The target is an SCP domain-containing protein from the fungus Colletotrichum, and the sequence shown may be only one domain of it.

Target sequence: MIPTPFHHLTIFITSAGQALSTLVPPDSQQGTYIVTLTPEGEELHTRLSAIPNIHAVEDTLSPFTQATPPLTPHLPRRDATSRPKDTKPLCSDSPWTTTAAFTSHPNGARNAFAAQCAALNGKRLGYREKIYSHWSDAVAYMCSYAGSGDVGDGRDGGNPCVVQEWVDAVEWAARACGGRNGDGYMECAYLSIPGWKNAYGYTHINTSFC

Starting binder, a 72-residue minibinder: MPTLQEAIAAVIEREAERLRELGVDDARRRFEVPAIPPGGDEPRRVRLEIHFMRLDDDDDVVPMQVHILSVE

Predicted complex (target, then binder):
């Protein structure tokens, strides 16, 4: 029998543009994308390798924990002499995503994002550039708001995707929301890092980010 | 009557400027806007929640997430 294509899952689409957030295009192939802006201000989503090499990041990807008692937040310092100012976790009021799609499935959004982030090998994302991975109803993402005029703190010309930073950030954000997680579902969350002009998070496929 | 995209962009522009002038670093704001949703031709009341973040060095305020709470 020939497989039936996906039906529309989108309630509303916010289109990309200057000052607007990003939404995963409906019916796009699961995988990891970098988002850049065209000269006309439209988002261009460029798909990266579809095959994550999870073994390259296995030591960084500890079991995801959400109900652990309060911990001292840890976000590794970049190469600079400063620490991220005003960093805070935020719990989204978006639809919850399934735990399987985000973290439990071997091809889930967390694993795919971490593997592709590592494969970028420190390539920097510039102003309003983003990287995200989606699988089923889950999206893992990073937003950069740093650009060519930014210097210091490892931001020379943008933000690198750093696997350890992302893992620590989303675990911190998820633990801040951990008491509200349901069986098989988890509330979406992100870490706002104004001092790096950066954010790391995860969300539901039908919710905009960045 | 604006499309949903136009309504969201207008709200973001207006609120980001207000938050910048007020010196607010990080804010969650809710809005109700009349807009024509994608694929529709009638205005609907759209409730939004937008999370804003102030960029440290530029005093710029950007939307981090736009969440549609309801369409009525």
């Amino acid at each position: 029998m020939i497989p039936t294509p996906f039906h529309h899952l989108t309630i509303f689409i916010t289109s990309a543009g200057q000052a607007l957030s990003t939404l995963v295009p409906p019916d796009s192939q699961q995988g990891t994308y970098i988002v850049t802006l065209t000269p006309e201000g439209e988002e261009l989503h460029t798909r990266l390798s579809a095959i994550p090499n999870i073994h390259a990041v296995e030591d960084t990807l500890s079991p995801f924990t959400q109900a652990t008692p309060p911990l001292t937040p840890h976000l590794p310092r970049r190469d600079a002499t400063s620490r991220p100012k005003d960093t805070k976790p935020l719990c989204s009021d978006s639809p919850w995503t399934t735990t399987a799609a985000f973290t439990s499935h071997p091809n889930g959004a967390r694993n795919a994002f971490a593997a592709q982030c590592a494969a970028l090998n420190g390539k920097r994302l510039g102003y309003r550039e983003k990287i995200y991975s989606h699988w089923s109803d889950a999206v893992a993402y990073m937003c950069s708001y740093a650009g060519s005029g930014d210097v210091g703190d490892g931001r020379d010309g943008g933000n690198p995707c750093v696997v350890q930073e992302w893992v620590d950030a989303v675990e911190w954000a998820a633990r801040a929301c951990g008491g509200r997680n349901g069986d098989g579902y988890m509330e979406c969350a992100y870490l706002s890092i104004p001092g790096w002009k950066n954010a790391y998070g995860y969300t539901h496929i039908n919710t905009s980010f960045c | 009557m604006p499309t949903l995209q136009e309504a969201i962009a207008a709200v973001i522009e207006r609120e980001a400027e207000r938050l910048r002038e007020l010196g607010v670093d990080d804010a969650r704001r809710r809005f109700e806007v009349p807009a024509i949703p994608p694929g529709g031709d009638e205005p609907r009341r759209v409730r939004l929640e937008i999370h804003f973040m102030r960029l440290d060095d530029d005093d710029d305020v950007v939307p981090m997430q736009v969440h549609i709470l309801s369409v009525e």

All structures here are computed models, and every effect on binding comes from a computed judgement of the interface, not from an experiment.

The first design carries the edit Glu49→Ala, in strand 2 of the binder. It is predicted to be beneficial, and it becomes the best design so far. The starting binder has no modelled pose reliable enough to show what Glu49 was doing. In the new model, the binder's Ala49 makes slight contact with the target's Asp93. A plausible reason for the gain is that removing a negative charge relieves repulsion with that acidic residue.

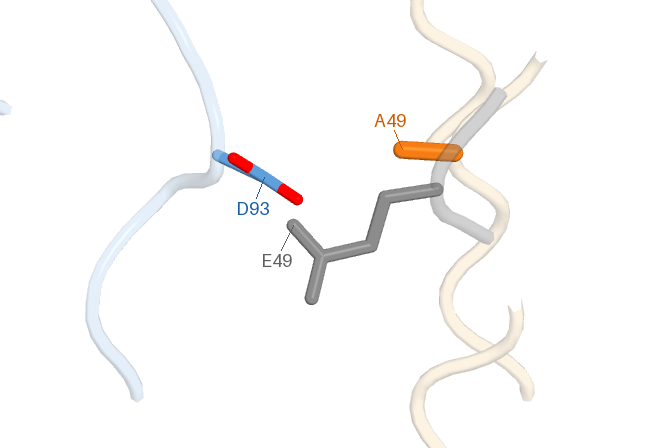
Close-up of Glu49→Ala, with the old binder side chain in gray, the new one in orange and the target's Asp93 in blue. Dashes in these pictures mark polar contacts in a single prediction; some don't hold up in repeat predictions, and the text doesn't count them.

The next design keeps Ala49 and adds Leu55→Glu, in a loop of the binder. Predicted binding is greatly reduced, so the edit is dropped. In the best design so far, Leu55 rests against the target's Tyr145 and Lys197. With Glu55, the model no longer settles on a trustworthy pose. Probably the charged side chain is a poor replacement for leucine's nonpolar contact with the tyrosine, even with a lysine close by.

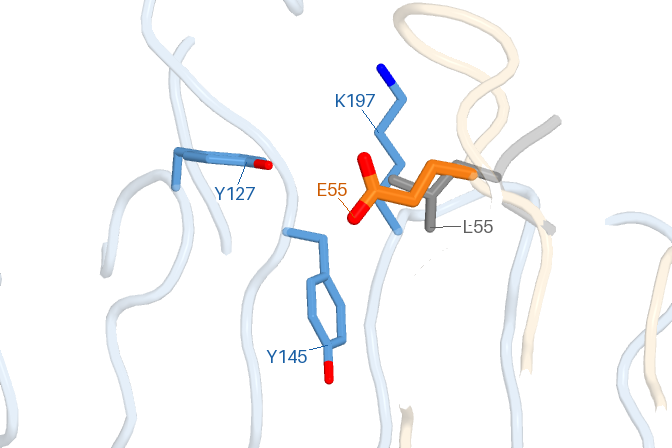
Close-up of Leu55→Glu, with the variant laid onto the earlier design's pose, near the target's Tyr127, Tyr145 and Lys197.

Two edits come together in the next design: Phe31→Tyr/Gln65→Ala, in strands 1 and 3 of the binder. The pair comes out behind in the prediction and is not kept. Phe31 has no lasting contact with the target. Gln65 does: its side chain hydrogen-bonds to the backbone of the target's Asp93 and lies against Thr207. Alanine is too short and nonpolar to replace that hydrogen bond, which may contribute to the loss. The variant's pose is uncertain, though, and the two effects cannot be separated.

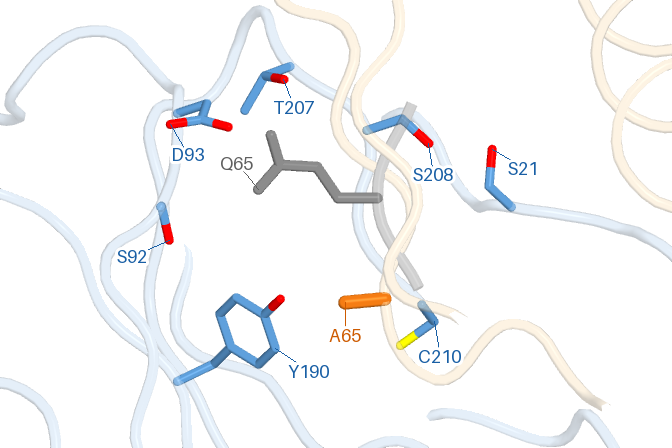
Close-up of Gln65→Ala near the target's Ser92, Asp93, Tyr190 and Thr207.

Met64→Glu, in strand 3 of the binder, is predicted to be deleterious, and the best design so far stands. Met64 sits among the target's Tyr141, Cys143, Tyr190, Ala199 and Cys210, and its backbone pairs with that of Cys210. The variant gives no dependable pose. A charged group is likely to be unwelcome in this largely nonpolar and aromatic pocket, where methionine fits comfortably.

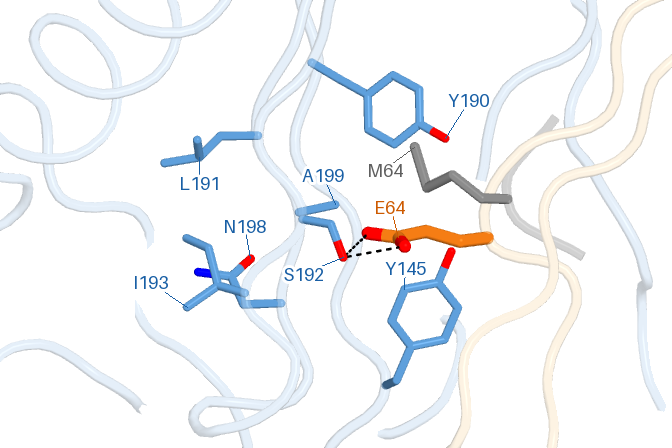
Close-up of Met64→Glu near the target's Tyr145, Tyr190, Ile193 and Ala199.

The next design combines Ile12→Tyr/Leu55→Asp, the first edit in helix 1 of the binder and the second in its loop. Together they are expected to reduce affinity, and neither is carried forward. Ile12 touches the target's Leu20, while Leu55 again covers Tyr145 and Lys197. The new pose cannot be relied on. Losing leucine's nonpolar surface may matter here as it seemed to with Glu55, but the design does not show how much of the loss belongs to Ile12→Tyr.

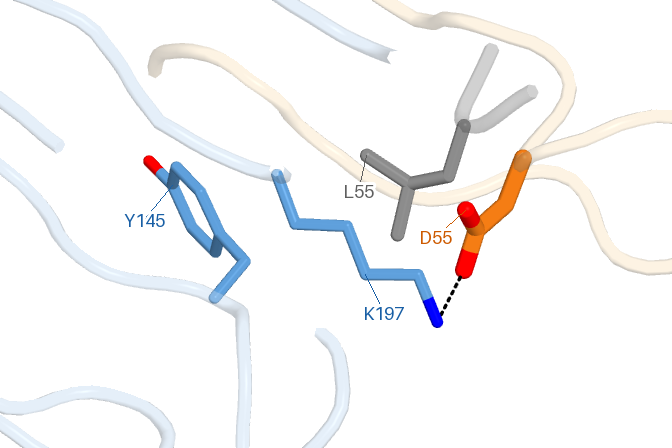
Close-up of Leu55→Asp near the target's Tyr145 and Lys197.

Asp26→Glu, in strand 1 of the binder, leaves predicted binding essentially unchanged, so the best design so far stays in place. Both side chains touch the target's Lys88 and form a salt bridge with it. The longer glutamate keeps the negative charge, which probably explains why the swap is tolerated. The pose does shift: the binder's Pro63 trades contact with the target's Leu20 for Arg128, and Met64 loses its packing against Tyr190.

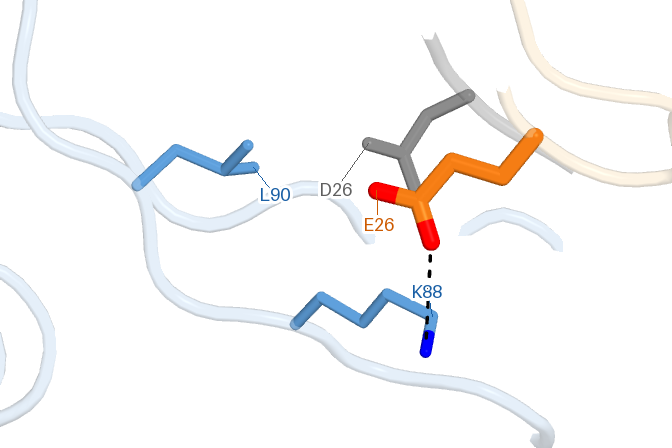
Close-up of Asp26→Glu near the target's Lys88 and Leu90.

Met53→Ser, in strand 2 of the binder, is predicted to be neutral and is not adopted. Met53 lies against the target's Ser192 and Pro194. Ser53 gives up that packing and hydrogen-bonds to Tyr190 instead. Elsewhere, the binder's Arg28 gains a salt bridge with the target's Asp93, and Gln5 now touches Ala16. These new polar contacts may offset the lost nonpolar surface.

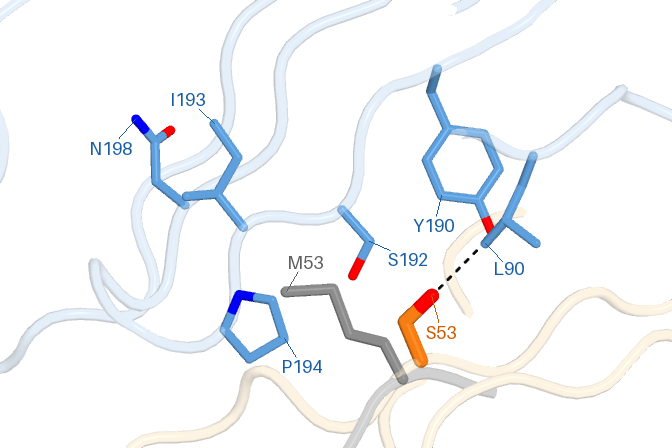
Close-up of Met53→Ser near the target's Tyr190, Ser192, Ile193 and Pro194.

For Asp57→Trp, in a loop of the binder, predicted binding is about the same, and the edit is set aside. Asp57 has no lasting contact with the target. Trp57 gains some, lying against the target's Arg155 and Lys197, but the binder's Leu55 loses its own packing on Lys197. One contact may simply be paying for another: a large aromatic side chain adds surface here without a predicted net benefit.

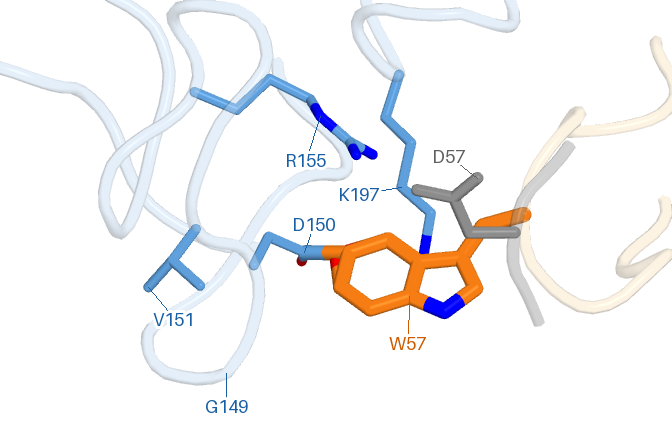
Close-up of Asp57→Trp near the target's Asp150, Arg155 and Lys197.

Val66→Asp, in strand 3 of the binder, is predicted to be strongly damaging, and the best design so far remains. The recorded contact of Val66 is a hydrogen bond from its backbone to the target's Ser208. Aspartate has the same backbone, so losing the valine side chain does not by itself explain the drop. The added negative charge may disturb the strand's placement, but with no credible pose for the variant, that is only a guess.

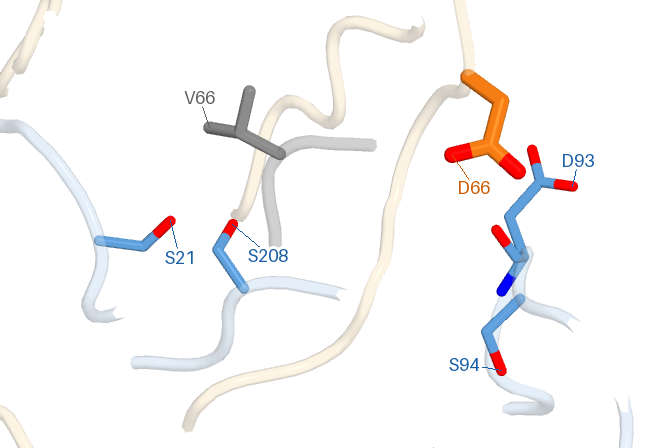
Close-up of Val66→Asp, with the variant laid onto the earlier design's pose, near the target's Ser21, Asp93, Ser94 and Ser208.

The next design joins Ala16→Arg/Glu72→Arg, the first in helix 1 of the binder and the second in strand 3. The pair is predicted to be advantageous, and both edits are carried forward along with Ala49. Neither position touches the target before or after. The binder's Met53 gains contact with the target's Ile193, and Asp56 gains contact with Pro194, but nothing in the contacts links these changes to the new arginines. The gain belongs to the pair and remains unexplained.

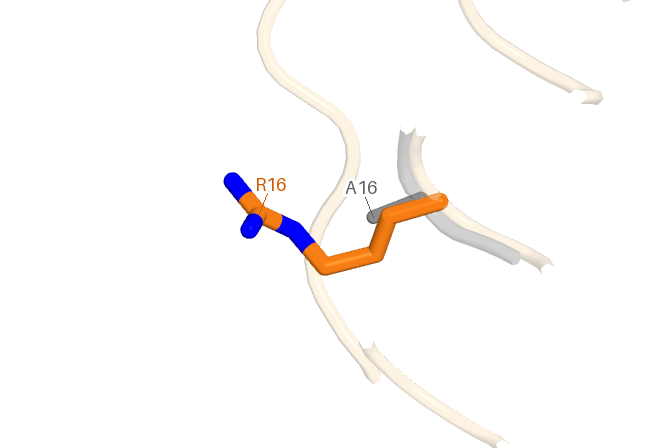
Close-up of Ala16→Arg, with no target residue close enough to be drawn.

Leu55→Ser, in the binder's loop, comes out behind in the prediction and is not kept. Leu55 still covers the target's Tyr145 and Lys197 in the best design so far. Ser55 instead lies against Pro194, and its side chain hydrogen-bonds to that residue's backbone, in a pose that differs from the earlier one. Serine is small and polar, so the new hydrogen bond probably does not make up for leucine's lost nonpolar contact.

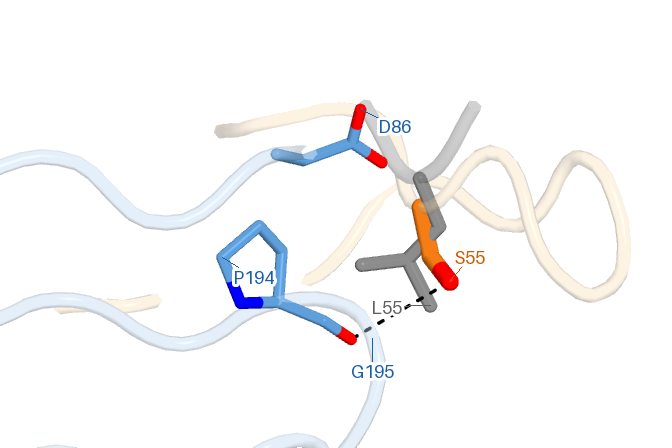
Close-up of Leu55→Ser, with the old binder laid onto the new pose, near the target's Asp86, Pro194 and Gly195.

Next come Gln5→Leu/Val62→Asp, in helix 1 and strand 3 of the binder. Together they are expected to reduce affinity severely, and both are dropped. Gln5 only grazes the target, near Phe12, Thr14, Ser15 and Ala16, whereas Val62 packs against Tyr145. Replacing valine with a charged residue beside a tyrosine could well be costly. Still, the variant yields no convincing pose, and no design tests either edit alone.

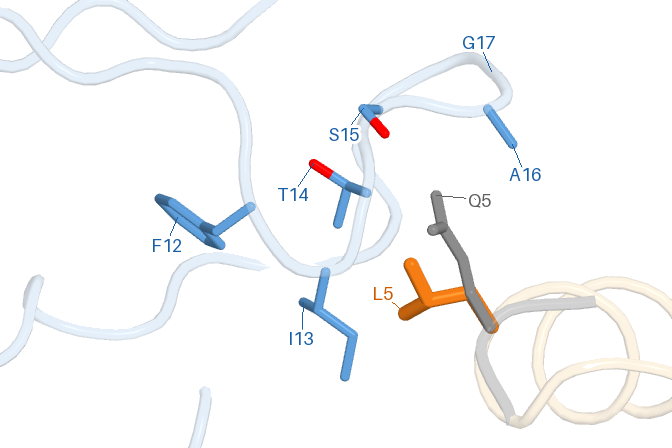
Close-up of Gln5→Leu, with the variant laid onto the earlier design's pose, near the target's Phe12, Thr14, Ser15 and Ala16.

Gln65→Leu, in strand 3 of the binder, greatly improves predicted binding and becomes part of the best design so far, joining Ala49, Arg16 and Arg72. Gln65 packs on the target's Ser92 and Thr207 and hydrogen-bonds to Ser92. Leu65 gives up the hydrogen bond but keeps both packing contacts. Perhaps a nonpolar side chain pays less to leave water when it is covered by the target. Nearby, the binder's His51 now hydrogen-bonds to the backbone of Asp93 rather than its side chain.

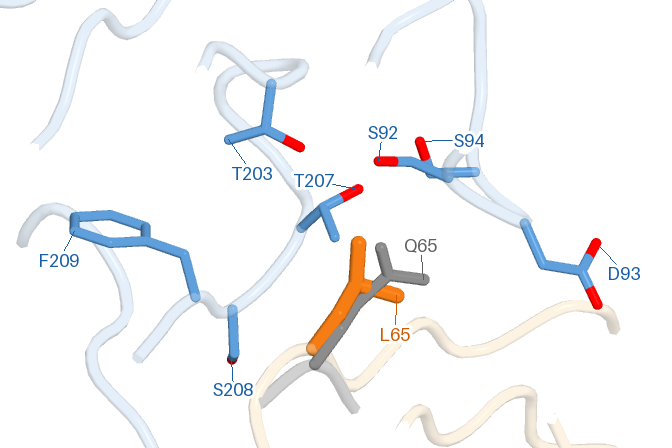
Close-up of Gln65→Leu near the target's Ser92, Asp93, Thr207 and Ser208.

His67→Asn, also in strand 3 of the binder, is predicted to be deleterious and is not carried forward. His67 packs on the target's Ser94, Pro95 and Thr207 and hydrogen-bonds to Thr207. Asn67 keeps that hydrogen bond and adds one to the backbone of Asp93, but it no longer packs on Pro95 or Thr207. The smaller side chain probably covers too little surface. The binder's Arg28 and His51 also lose hydrogen bonds to the target's backbone.

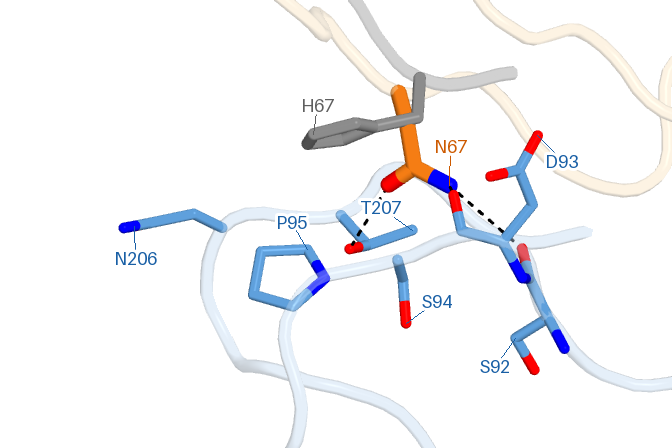
Close-up of His67→Asn near the target's Asp93, Ser94, Pro95 and Thr207.

Ala49→Glu, in strand 2 of the binder, restores the starting residue in the new background. Predicted binding falls sharply, and Ala49 stays. Ala49 packs on the target's Asp93; Glu49 has no lasting contact, and His51 loses its contacts with Asp93 as well. Repulsion between two negative charges is a likely cause, consistent with the gain when this glutamate was first removed. A new salt bridge from the binder's Arg28 to Asp93 does not rescue the design.

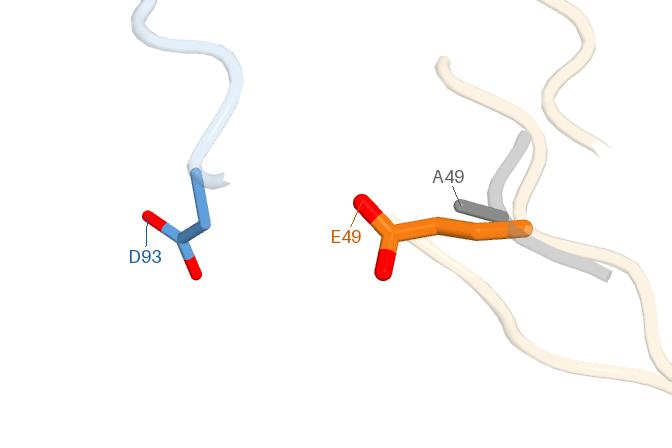
Close-up of Ala49→Glu near the target's Asp93.

The next design pairs Ala49→Glu/Met53→Gln, both in strand 2 of the binder. It is predicted to be severely damaging, and the best design so far is unchanged. Ala49 touches the target's Asp93, while Met53 covers Ser192, Ile193 and Pro194. No firm pose emerges for the variant. Since Ala49→Glu alone already brings a large predicted loss, this result does not reveal what glutamine contributes.

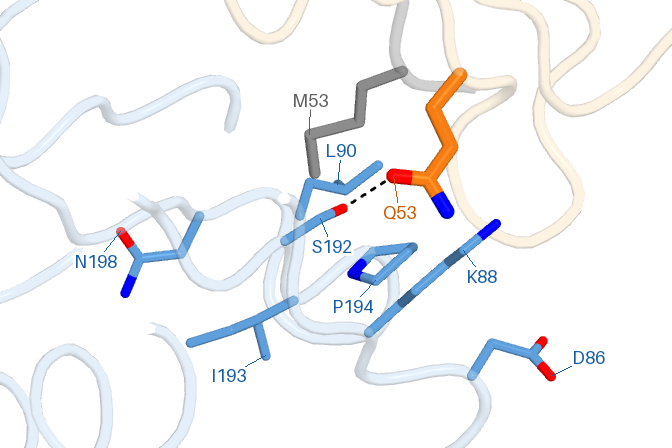
Close-up of Met53→Gln, from the design that also carries Ala49→Glu, near the target's Ser192, Ile193 and Pro194.

Met53→Gln on its own is also expected to reduce affinity greatly, and Met53 is retained. Gln53 hydrogen-bonds to the target's Ser192 but loses methionine's packing on Ser192, Ile193 and Pro194. The binder's Asp26 also loses contacts with Leu90 and Ser192. Lost nonpolar packing is a tempting explanation, yet serine gave up packing here too and was predicted neutral in an earlier background. The contacts do not settle why glutamine fares so much worse.

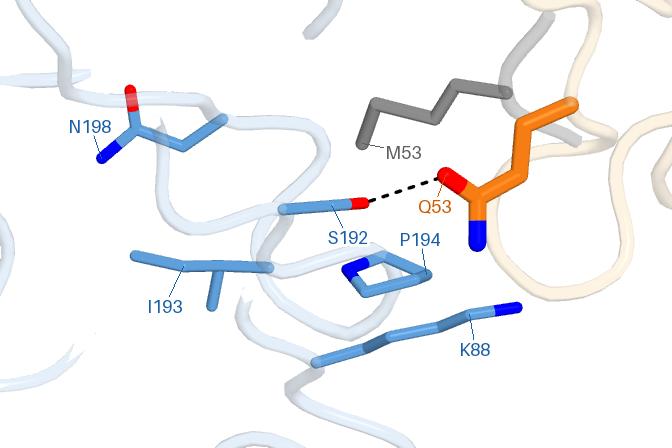
Close-up of Met53→Gln as a single edit near the target's Lys88, Ser192, Ile193 and Pro194.

Another design combines Asp56→Gln/His67→Asn, in a loop and strand 3 of the binder. The pair is predicted to be damaging, and neither edit is kept. Asp56 forms a salt bridge with the target's Lys85; uncharged Gln56 cannot, though it keeps the backbone pairing with Pro194. Asn67 again loses contact with Pro95. Because His67→Asn is already unfavorable alone, the share due to Asp56→Gln is unclear.

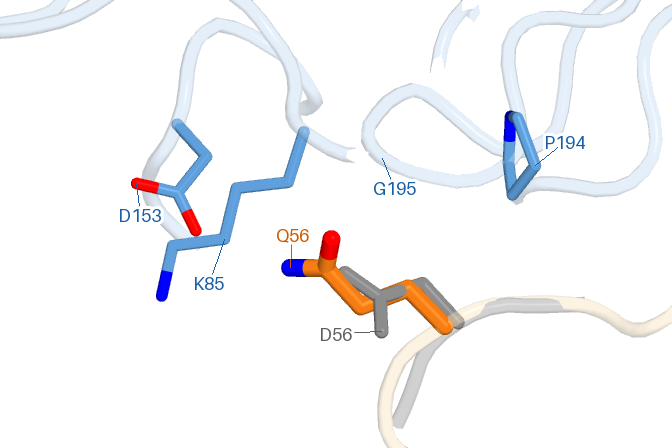
Close-up of Asp56→Gln near the target's Lys85, Asp153, Pro194 and Gly195.

The overall best is the design carrying Glu49→Ala, Ala16→Arg/Glu72→Arg and Gln65→Leu, and it is predicted to bind far better than the starting binder.

Final binder sequence: MPTLQEAIAAVIERERERLRELGVDDARRRFEVPAIPPGGDEPRRVRLAIHFMRLDDDDDVVPMLVHILSVR

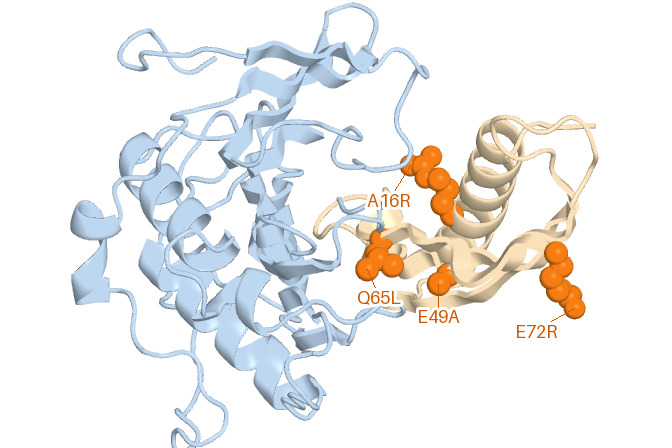
The whole final complex, with the target in pale blue, the binder in pale orange and the side chains that differ from the start shown as orange spheres.

What does this target want from a binder? The predictions favor nonpolar side chains at two positions above all. Leucine at 55 covers the target's Tyr145 and Lys197, and glutamate or serine there is unfavorable; aspartate also fell behind, though with a second edit. Methionine at 64 fills the pocket around Tyr141, Cys143 and Tyr190, where glutamate does poorly. Leucine is strongly preferred to glutamine at 65, against Ser92 and Thr207; alanine was tried only alongside another edit.

Position 49, beside the target's Asp93, favors small, uncharged alanine over glutamate. Position 26 wants a negative charge facing Lys88, and either acid serves. Aspartate at 56 pairs with Lys85, though its own value remains untested. Histidine at 67 is preferred to asparagine. At 53, methionine is a sound choice and glutamine a poor one, while the neutral result for serine warns against a simple rule.

The main thing to avoid is new negative charge at 49, 55, 64 or 66, with 62 a likely but unproven addition. Position 57 appears tolerant, and the paired arginines at 16 and 72 are a reminder that a predicted gain need not come from a visible contact.